The target is an XRE family transcriptional regulator from Planctomycetota.

Target sequence: MQRHKDRRDRQMTPKRKDPDLSTYQGRCGLRLRTLRERKGITVEELADKLGVSYGAVYRWERGDADPPLRFFPQLATLFGLKSPRLILSAD

Starting minibinder sequence: QSLEEMLRELEGVERLLDQLPDKEDEEGQAIRRHVRVEIRRVRRALAGLPPDPEEEAAQAVPPGPVSDALVEVAEELAGFLEERLRRQ

Folding the sequences together gives this model.
């Protein structure tokens, strides 16, 4: 956590900067980040491909918001998953 | 895909969730949460109403047009839930 001193990070007031792994939404957010990173896709690239803001992707990965269901087929394709449902779970 | 067809598919997923045992697991709860958001969006579109600002803020994205992708995922969730019902 040595990098929270980045000046852009200091201007925000969010109470949950990392996903809360005790909740399903937080675990899904971490899964989404992991899948994206495994493909070498940046937050900027994912946001651009989906037509959403960087902030939207950031909030999904922190568990602060859910990705809309309508994006699941595209997310599954980008992440190489066999089925859109697998965005929600490892299986 | 018409808005009416999309609504029927989404509502079908909700009906399958209602048939599961009383204790809905985290995955079922998540499916229901996602489906309810989309049902509200489609119902508002059918009524000619603008997107709900509170739902837009909660999703952290602007509302998009209703699309065939929504039917695709609804059909897959229905198949998943149907398989779970066979195993109960």
């Amino acid at each position: 956590m040595q990098r929270h001193k980045d000046r852009r990070d200091r201007q925000m007031t969010p109470k949950r900067k990392d996903p809360d792994l005790s909740t399903y939404q937080g675990r899904c957010g971490l899964r989404l980040r992991t899948l994206r990173e495994r493909k070498g896709i940046t937050v900027e690239e994912l946001a651009d491909k989906l037509g959403v803001s960087y902030g939207a992707v950031y909030r999904w990965e922190r568990g602060d918001a859910d990705p809309p269901l309508r994006f699941f087929p595209q997310l599954a394709t980008l992440f190489g998953l066999k089925s859109p449902r697998l965005i929600l779970s490892a299986d | 895909q018409s808005l009416e067809e999309m609504l029927r598919e989404l509502e079908g997923v909700e009906r399958l969730l209602d048939q599961l045992p009383d204790k809905e697991d985290e995955e079922g709860q998540a499916i229901r949460r996602h489906v309810r958001v989309e049902i509200r969006r489609v119902r508002r579109a059918l009524a000619g109403l603008p997107p709900d600002p509170e739902e837009e803020a909660a999703q952290a994205v602007p509302p998009g047009p209703v699309s065939d992708a929504l039917v695709e995922v609804a059909e897959e969730l229905a198949g998943f839930l149907e398989e779970r019902l066979r195993r109960q």

All structures and binding changes here are computational predictions, not observations.

Does mutating the binder's valine 35 to tyrosine, glycine 64 to serine and phenylalanine 80 to isoleucine leave binding intact? No, predicted binding suffers badly. In the parent, the starting design, Phe80 rests against the target's Arg85, while Val35 and Gly64 only graze the target. The mutant has no reliable pose, so contacts cannot explain the loss.

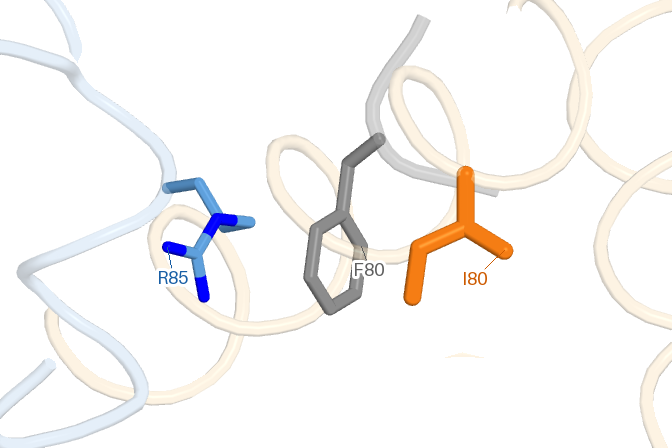
Phenylalanine 80 to isoleucine near target Arg85, overlaid on the parent's pose, with the old side chain gray, the new one orange and the target blue. Throughout, dashed lines are the polar contacts of just the one model drawn; the text follows the consensus of the predictions, so the two can differ.

Is a mutant with isoleucine 31 to leucine, arginine 33 to alanine and alanine 60 to aspartate better, worse or tied? It is a predicted tie, and the parent stays. Position 33 gives up its salt bridge to the target's Asp66, but Asp60 forms one with the target's Arg59, and Leu31 settles against the target's Leu88. Gains and losses may cancel.

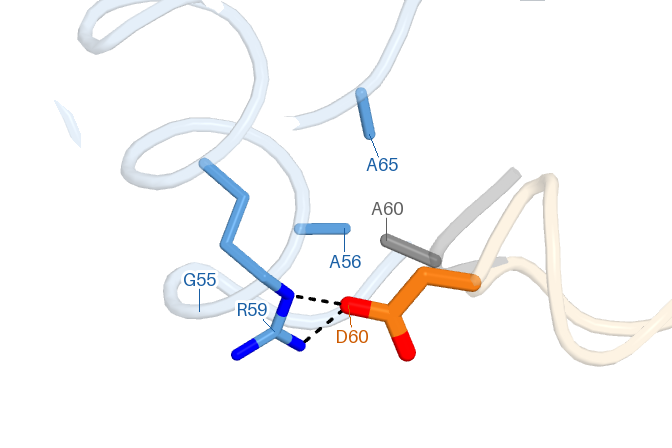
Alanine 60 to aspartate, with target Ala56 and Arg59.

Does changing alanine 69 to glutamine, leucine 70 to phenylalanine and glutamate 72 to aspartate strengthen the binder's hold? No, predicted binding weakens. In the binder's fourth helix, Gln69 gains contact with the target's Pro73 as the shorter Asp72 loses it. Phe70 meets the same target residues as leucine did, Leu69 and Arg70, so its bulk finds no new partner.

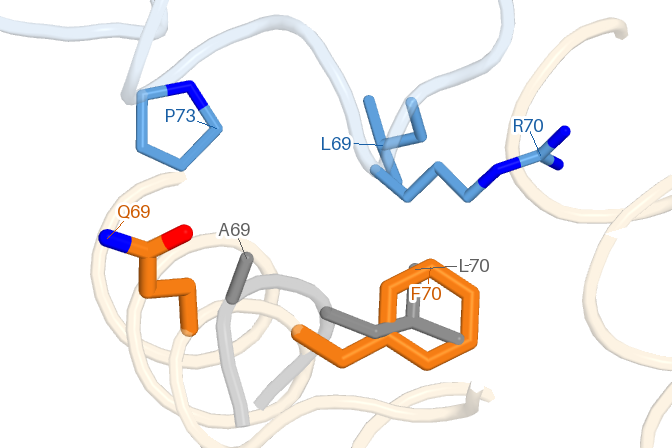
Leucine 70 to phenylalanine and alanine 69 to glutamine, with target Leu69, Arg70 and Pro73.

What happens to binding with glutamate 26 to tyrosine, glutamate 27 to leucine and alanine 60 to isoleucine? It likely falls sharply, and no dependable pose emerges. The two glutamates, on the binder's second helix, had paired with the target's Arg27 and Arg85, respectively. Uncharged replacements cannot make those salt bridges, which may contribute.

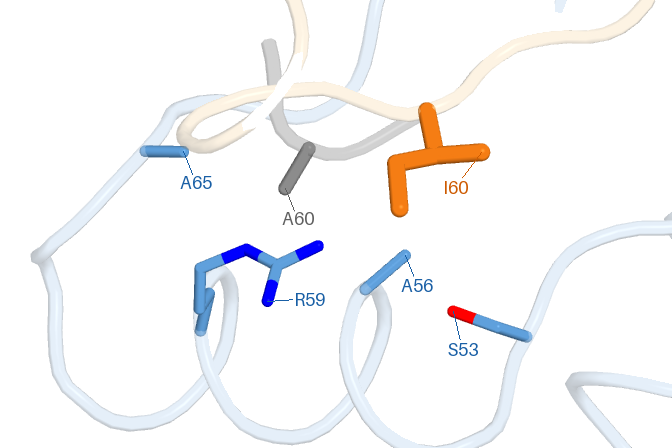
Alanine 60 to isoleucine, with target Ala56 and Arg59.

Does binding survive glutamate 26 to isoleucine, arginine 33 to alanine and alanine 69 to isoleucine? No, it is predicted to be severely impaired, with no trustworthy pose. The charges that paired with the target's Arg27 and Asp66 are both gone. Ala33 appeared earlier in a tied mutant, so suspicion leans toward the isoleucines or the combination.

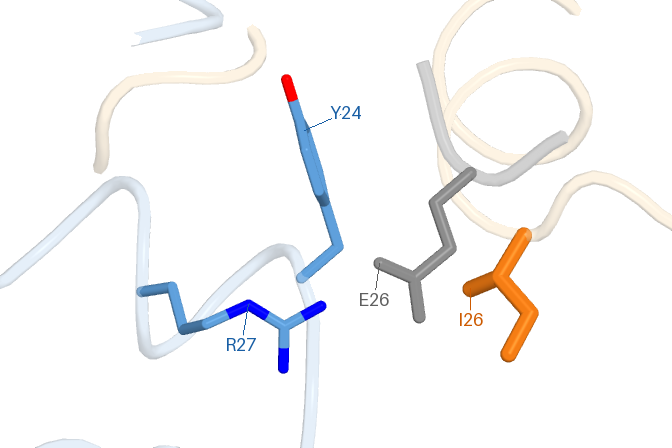
Glutamine-free isoleucine in place of glutamate 26, overlaid on the parent's pose, with target Tyr24 and Arg27.

How would you rate glutamine 59 to glutamate, leucine 70 to alanine and phenylalanine 80 to tryptophan: better, worse or tied? Better, by prediction, and this mutant becomes the parent. Glu59 still lies against the target's Pro68, little Ala70 still reaches its Leu69 and Arg70, and Trp80 rests on its Arg85, now joined by the binder's Glu76. A broad ring suits arginine's flat, charged end, but the contacts change too little to credit any one mutation.

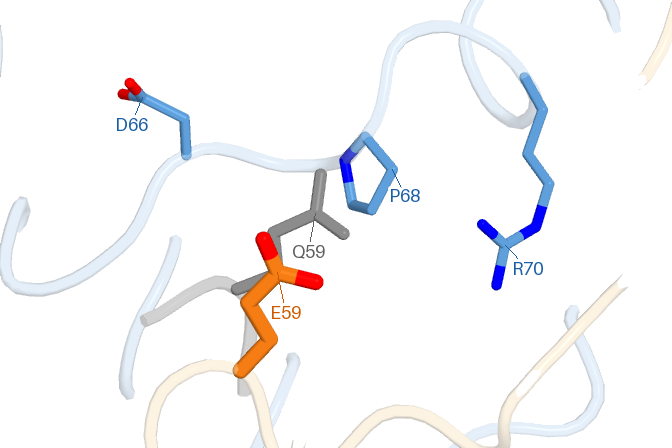
Glutamine 59 to glutamate, with target Asp66, Pro68 and Arg70.

Do glutamate 59 to valine, alanine 70 to valine and alanine 74 to tryptophan tighten the grip? No, predicted binding gets much weaker. Val59 keeps the target's Pro68, but Val70 loses the target's Leu69 and Trp74 finds no steady partner. The binder's Val73 and Leu77 also shed contacts, suggesting that extra bulk unseats the fourth helix.

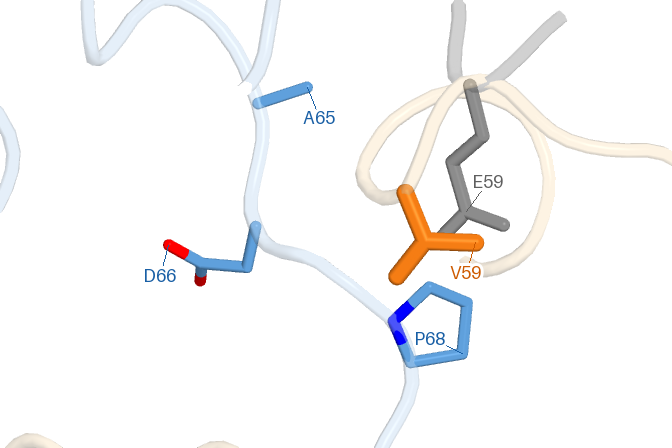
Glutamate 59 to valine, with target Asp66 and Pro68.

Where does binding go with alanine 58 to valine, proline 62 to alanine and alanine 74 to asparagine? It likely drops steeply, and the binder shifts position. Val58 gains the target's Ala56 and Pro68, but position 62 loses its backbone hydrogen bond to the target's Arg70, and Asn74 has no steady contact. Removing a rigid proline may loosen the loop.

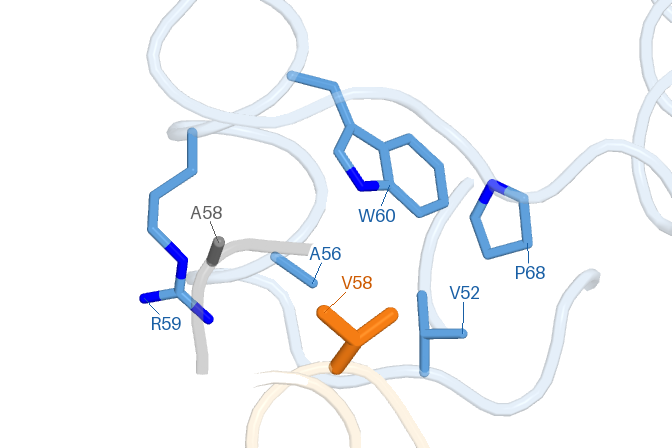
Alanine 58 to valine, with the parent overlaid on the new pose near target Ala56, Trp60 and Pro68.

Is binding preserved by glutamate 27 to methionine, alanine 58 to glutamate and alanine 69 to valine? Yes, and it is predicted to improve, making this the new parent. Glu27 had touched the target's Tyr24 and hydrogen-bonded to its Ser89. Flexible, nonpolar Met27 instead spans the target's Tyr24, Leu88 and Ala90, and the binder's Ile31 closes onto Leu88 too. Glu58 makes a backbone-to-backbone hydrogen bond with the target's Asp66, while Val69 leans on the target's Arg70 and Pro73, which alanine only brushed. Any of these could help.

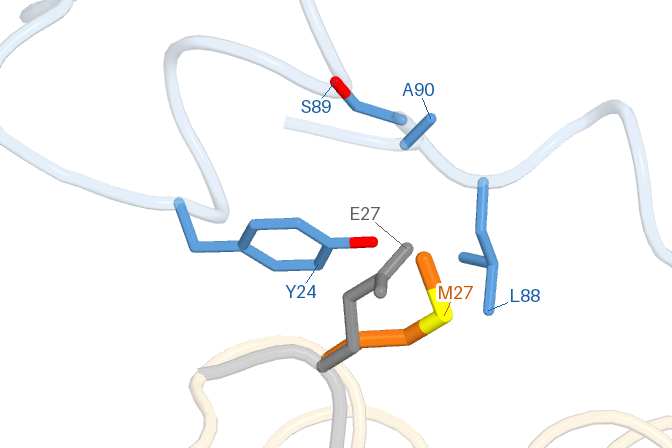
Glutamate 27 to methionine, with target Tyr24, Leu88, Ser89 and Ala90.

Better, worse or tied: glutamate 26 to glutamine, glutamate 56 to valine and glutamate 59 to alanine? Worse, the prediction says. Gln26 reduces the salt bridge with the target's Arg27 to a hydrogen bond, and Ala59 loses the target's Pro68 and the backbone bond to its Trp60. Val56 gives up only a faint contact, so the other two seem likelier causes.

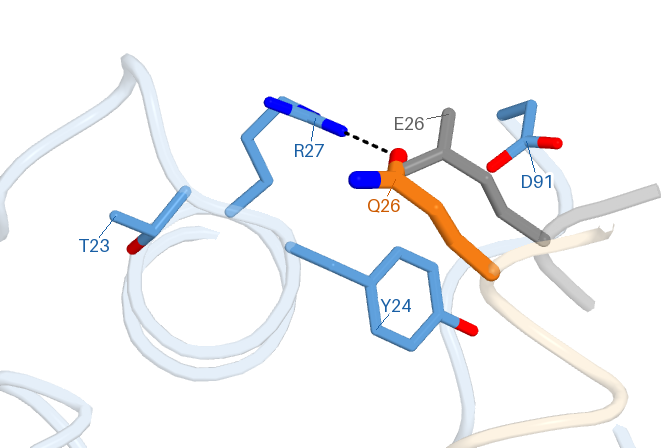
Glutamate 26 to glutamine, with target Tyr24 and Arg27.

Does the binder hold on more firmly with methionine 27 to asparagine, histidine 34 to isoleucine and alanine 74 to isoleucine? No, modelled binding is far weaker, and the pose moves. Polar Asn27 trades methionine's nonpolar packing for a hydrogen bond to the target's Tyr24. Ile34 keeps the target's Asp66 and Leu69 but loses its Phe72, perhaps for lack of a ring. Ile74 still only skims the target.

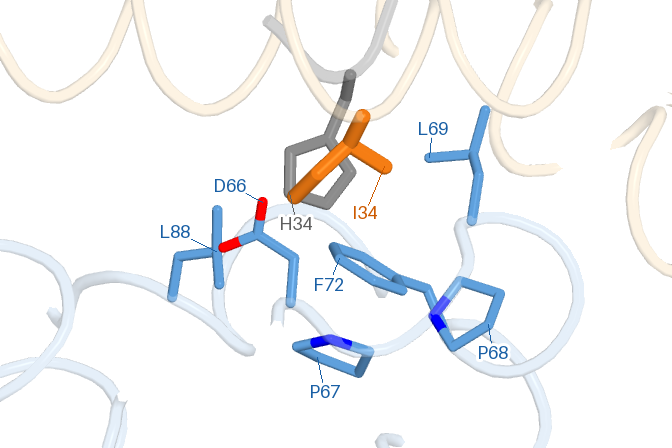
Histidine 34 to isoleucine, with target Asp66, Leu69 and Phe72.

What becomes of binding after glutamate 38 to glycine, glutamate 56 to serine and alanine 60 to glutamine? It likely declines heavily. None of the new residues holds a steady contact, whereas the loop's Ala60 had nestled against the target's Ala56 and Arg59. Glutamine may be too long there, and glycine may weaken the second helix.

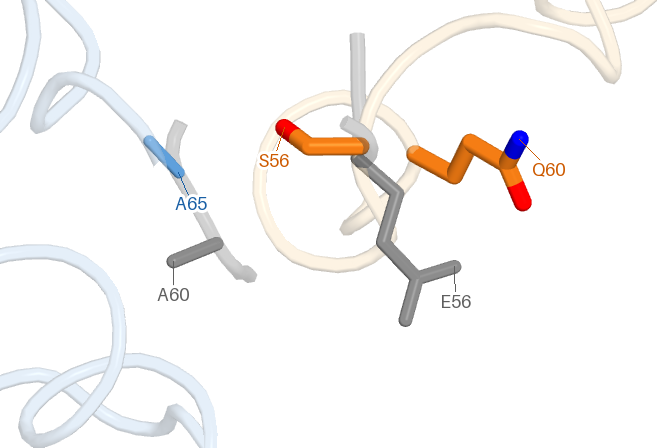
Alanine 60 to glutamine and glutamate 56 to serine, with the parent overlaid on the new pose near target Ala65.

Do glutamate 26 to aspartate, alanine 70 to glutamine and leucine 77 to histidine leave binding unharmed? No, the predicted damage is large. Asp26 and Gln70 keep their partners, and His77 even adds the target's Phe72 and a hydrogen bond to its Arg85 backbone. However, the binder's Met27, Ile31 and Glu58 each lose a contact. Polar groups beside the target's Leu69 and Leu88 may be costly to bury.

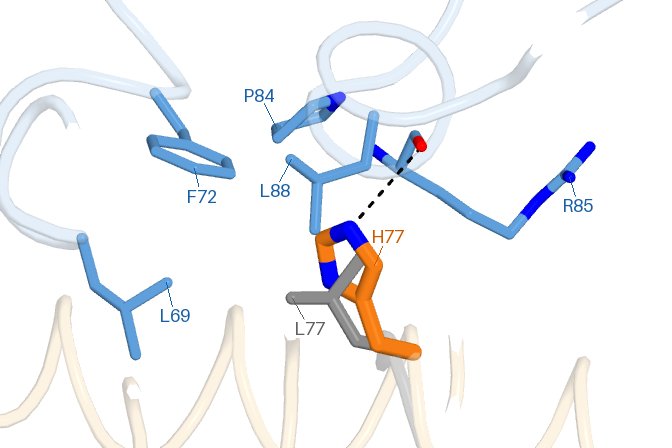
Leucine 77 to histidine, with target Phe72, Arg85 and Leu88.

Would you call glutamate 38 to glutamine, glutamate 59 to tyrosine and tryptophan 80 to phenylalanine better, worse or tied? Tied, as computed, so the parent remains. Gln38 stays peripheral, Tyr59 spreads across the target's Asp66, Pro67 and Pro68, and Phe80 still covers the target's Arg85, although the binder's His34 loses the target's Phe72. Either ring seems acceptable at position 80.

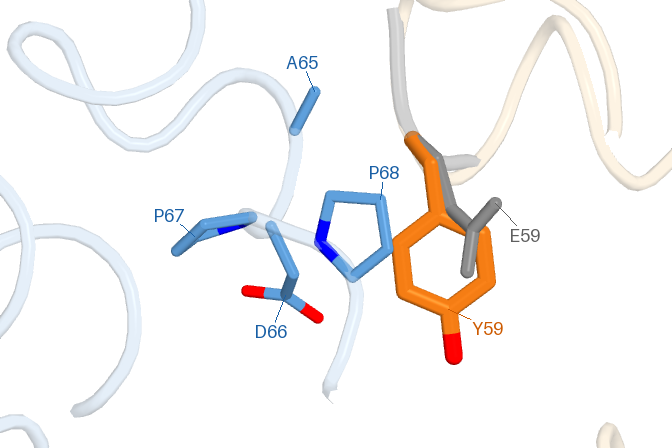
Glutamate 59 to tyrosine, with target Asp66, Pro67 and Pro68.

Is binding strengthened by alanine 60 to glutamate, glutamate 76 to phenylalanine and leucine 77 to valine? No, it is predicted to weaken greatly. Glu60 hardly reaches the target's Arg59, with which aspartate formed a salt bridge. Phe76 swaps a hydrogen bond to the target's Ser83 for packing on its Pro84, Arg85 and Leu88, while the shorter Val77 loses hold of the latter two.

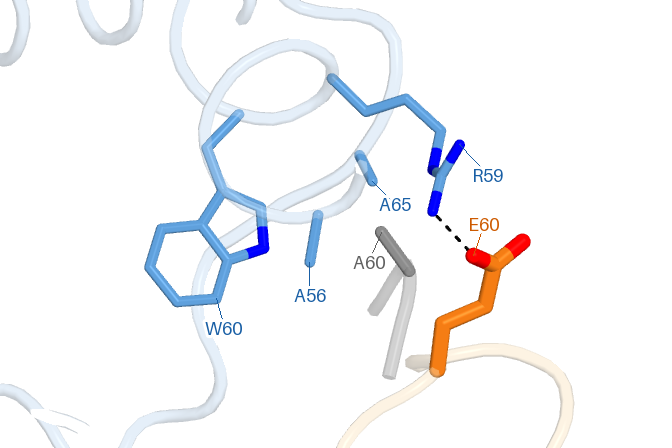
Alanine 60 to glutamate, with target Ala56 and Arg59.

How does binding respond to isoleucine 31 to alanine, serine 67 to aspartate and glutamate 76 to glutamine? It likely goes far down. Gln76 retains the hydrogen bond to the target's Ser83, but Ala31 falls short of the target's Leu88, and Asp67 finds no partner. Leucine at 31 appeared in a tie, so that position may need nonpolar bulk.

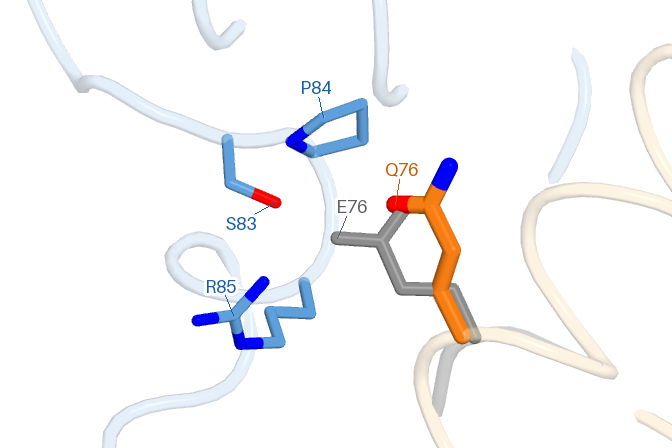
Glutamate 76 to glutamine, with target Ser83, Pro84 and Arg85.

Does binding withstand histidine 34 to asparagine, alanine 57 to aspartate and arginine 84 to methionine? No, it is much poorer in the prediction. Asn34 hydrogen-bonds to the target's Asp66 and Leu69 backbone, Asp57 pairs with the target's Arg59, and Met84 has no steady contact. Yet the binder shifts and position 34 loses the target's Phe72, as in the isoleucine mutant, again hinting that the ring matters.

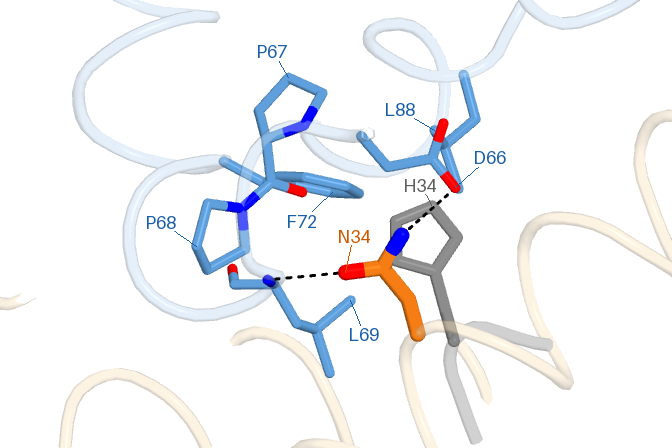
Histidine 34 to asparagine, with target Asp66, Leu69 and Phe72.

Is the mutant with arginine 41 to tyrosine, glycine 64 to proline and leucine 77 to valine better, worse or tied? It is predicted to be far worse. Tyr41 removes a positive charge near the target's Arg70, and Pro64 packs against that arginine. But Val77 again misses the target's Leu88, and the binder's Glu58 and Glu59 lose their backbone hydrogen bonds, which may outweigh those gains.

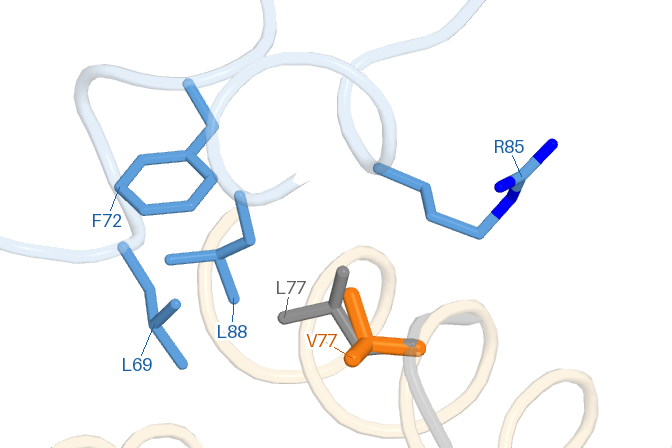
Leucine 77 to valine, with target Arg85 and Leu88.

The best design carries Met27, Glu58, Glu59, Val69, Ala70 and Trp80. Its modelled interface is confident, and it is predicted to bind far better than the start.

Final sequence: QSLEEMLRELEGVERLLDQLPDKEDEMGQAIRRHVRVEIRRVRRALAGLPPDPEEEAEEAVPPGPVSDVAVEVAEELAGWLEERLRRQ

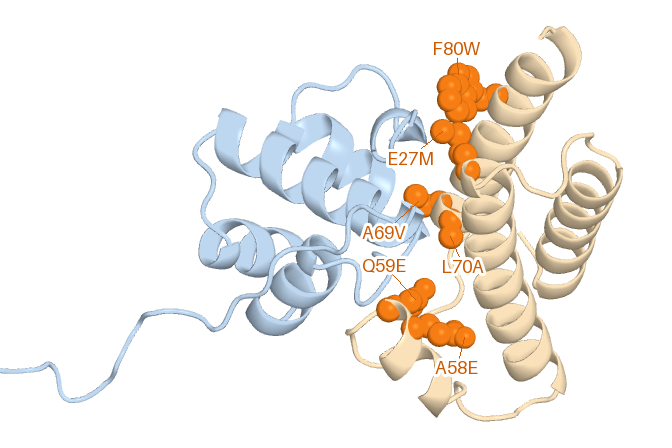
The final complex, with the target pale blue, the binder pale orange and side chains that differ from the start as orange spheres.

Since the mutations came in threes, lessons about single positions are inferences. The predictions favor a binder that surrounds the target's Leu88 with nonpolar Met27, Ile31 and Leu77, sets His34 against the target's Leu69 and Phe72, and lays an aromatic ring at 80 on the target's Arg85. Compact Val69, Ala70 and Val73 cover the target's surface from Leu69 to Pro73.

Among polar contacts, they favor Glu26 paired with the target's Arg27, Glu76 bonded to its Ser83, and backbone bonds from positions 58 and 59 to its Asp66 and Trp60. Position 59 accepts glutamate or tyrosine, and the salt bridge from the binder's Arg33 seems less essential. They disfavor enlarging Ala70 or Ala74, shortening Ile31 or Leu77, replacing Glu26 or His34, and placing isoleucine, glutamine or glutamate at position 60.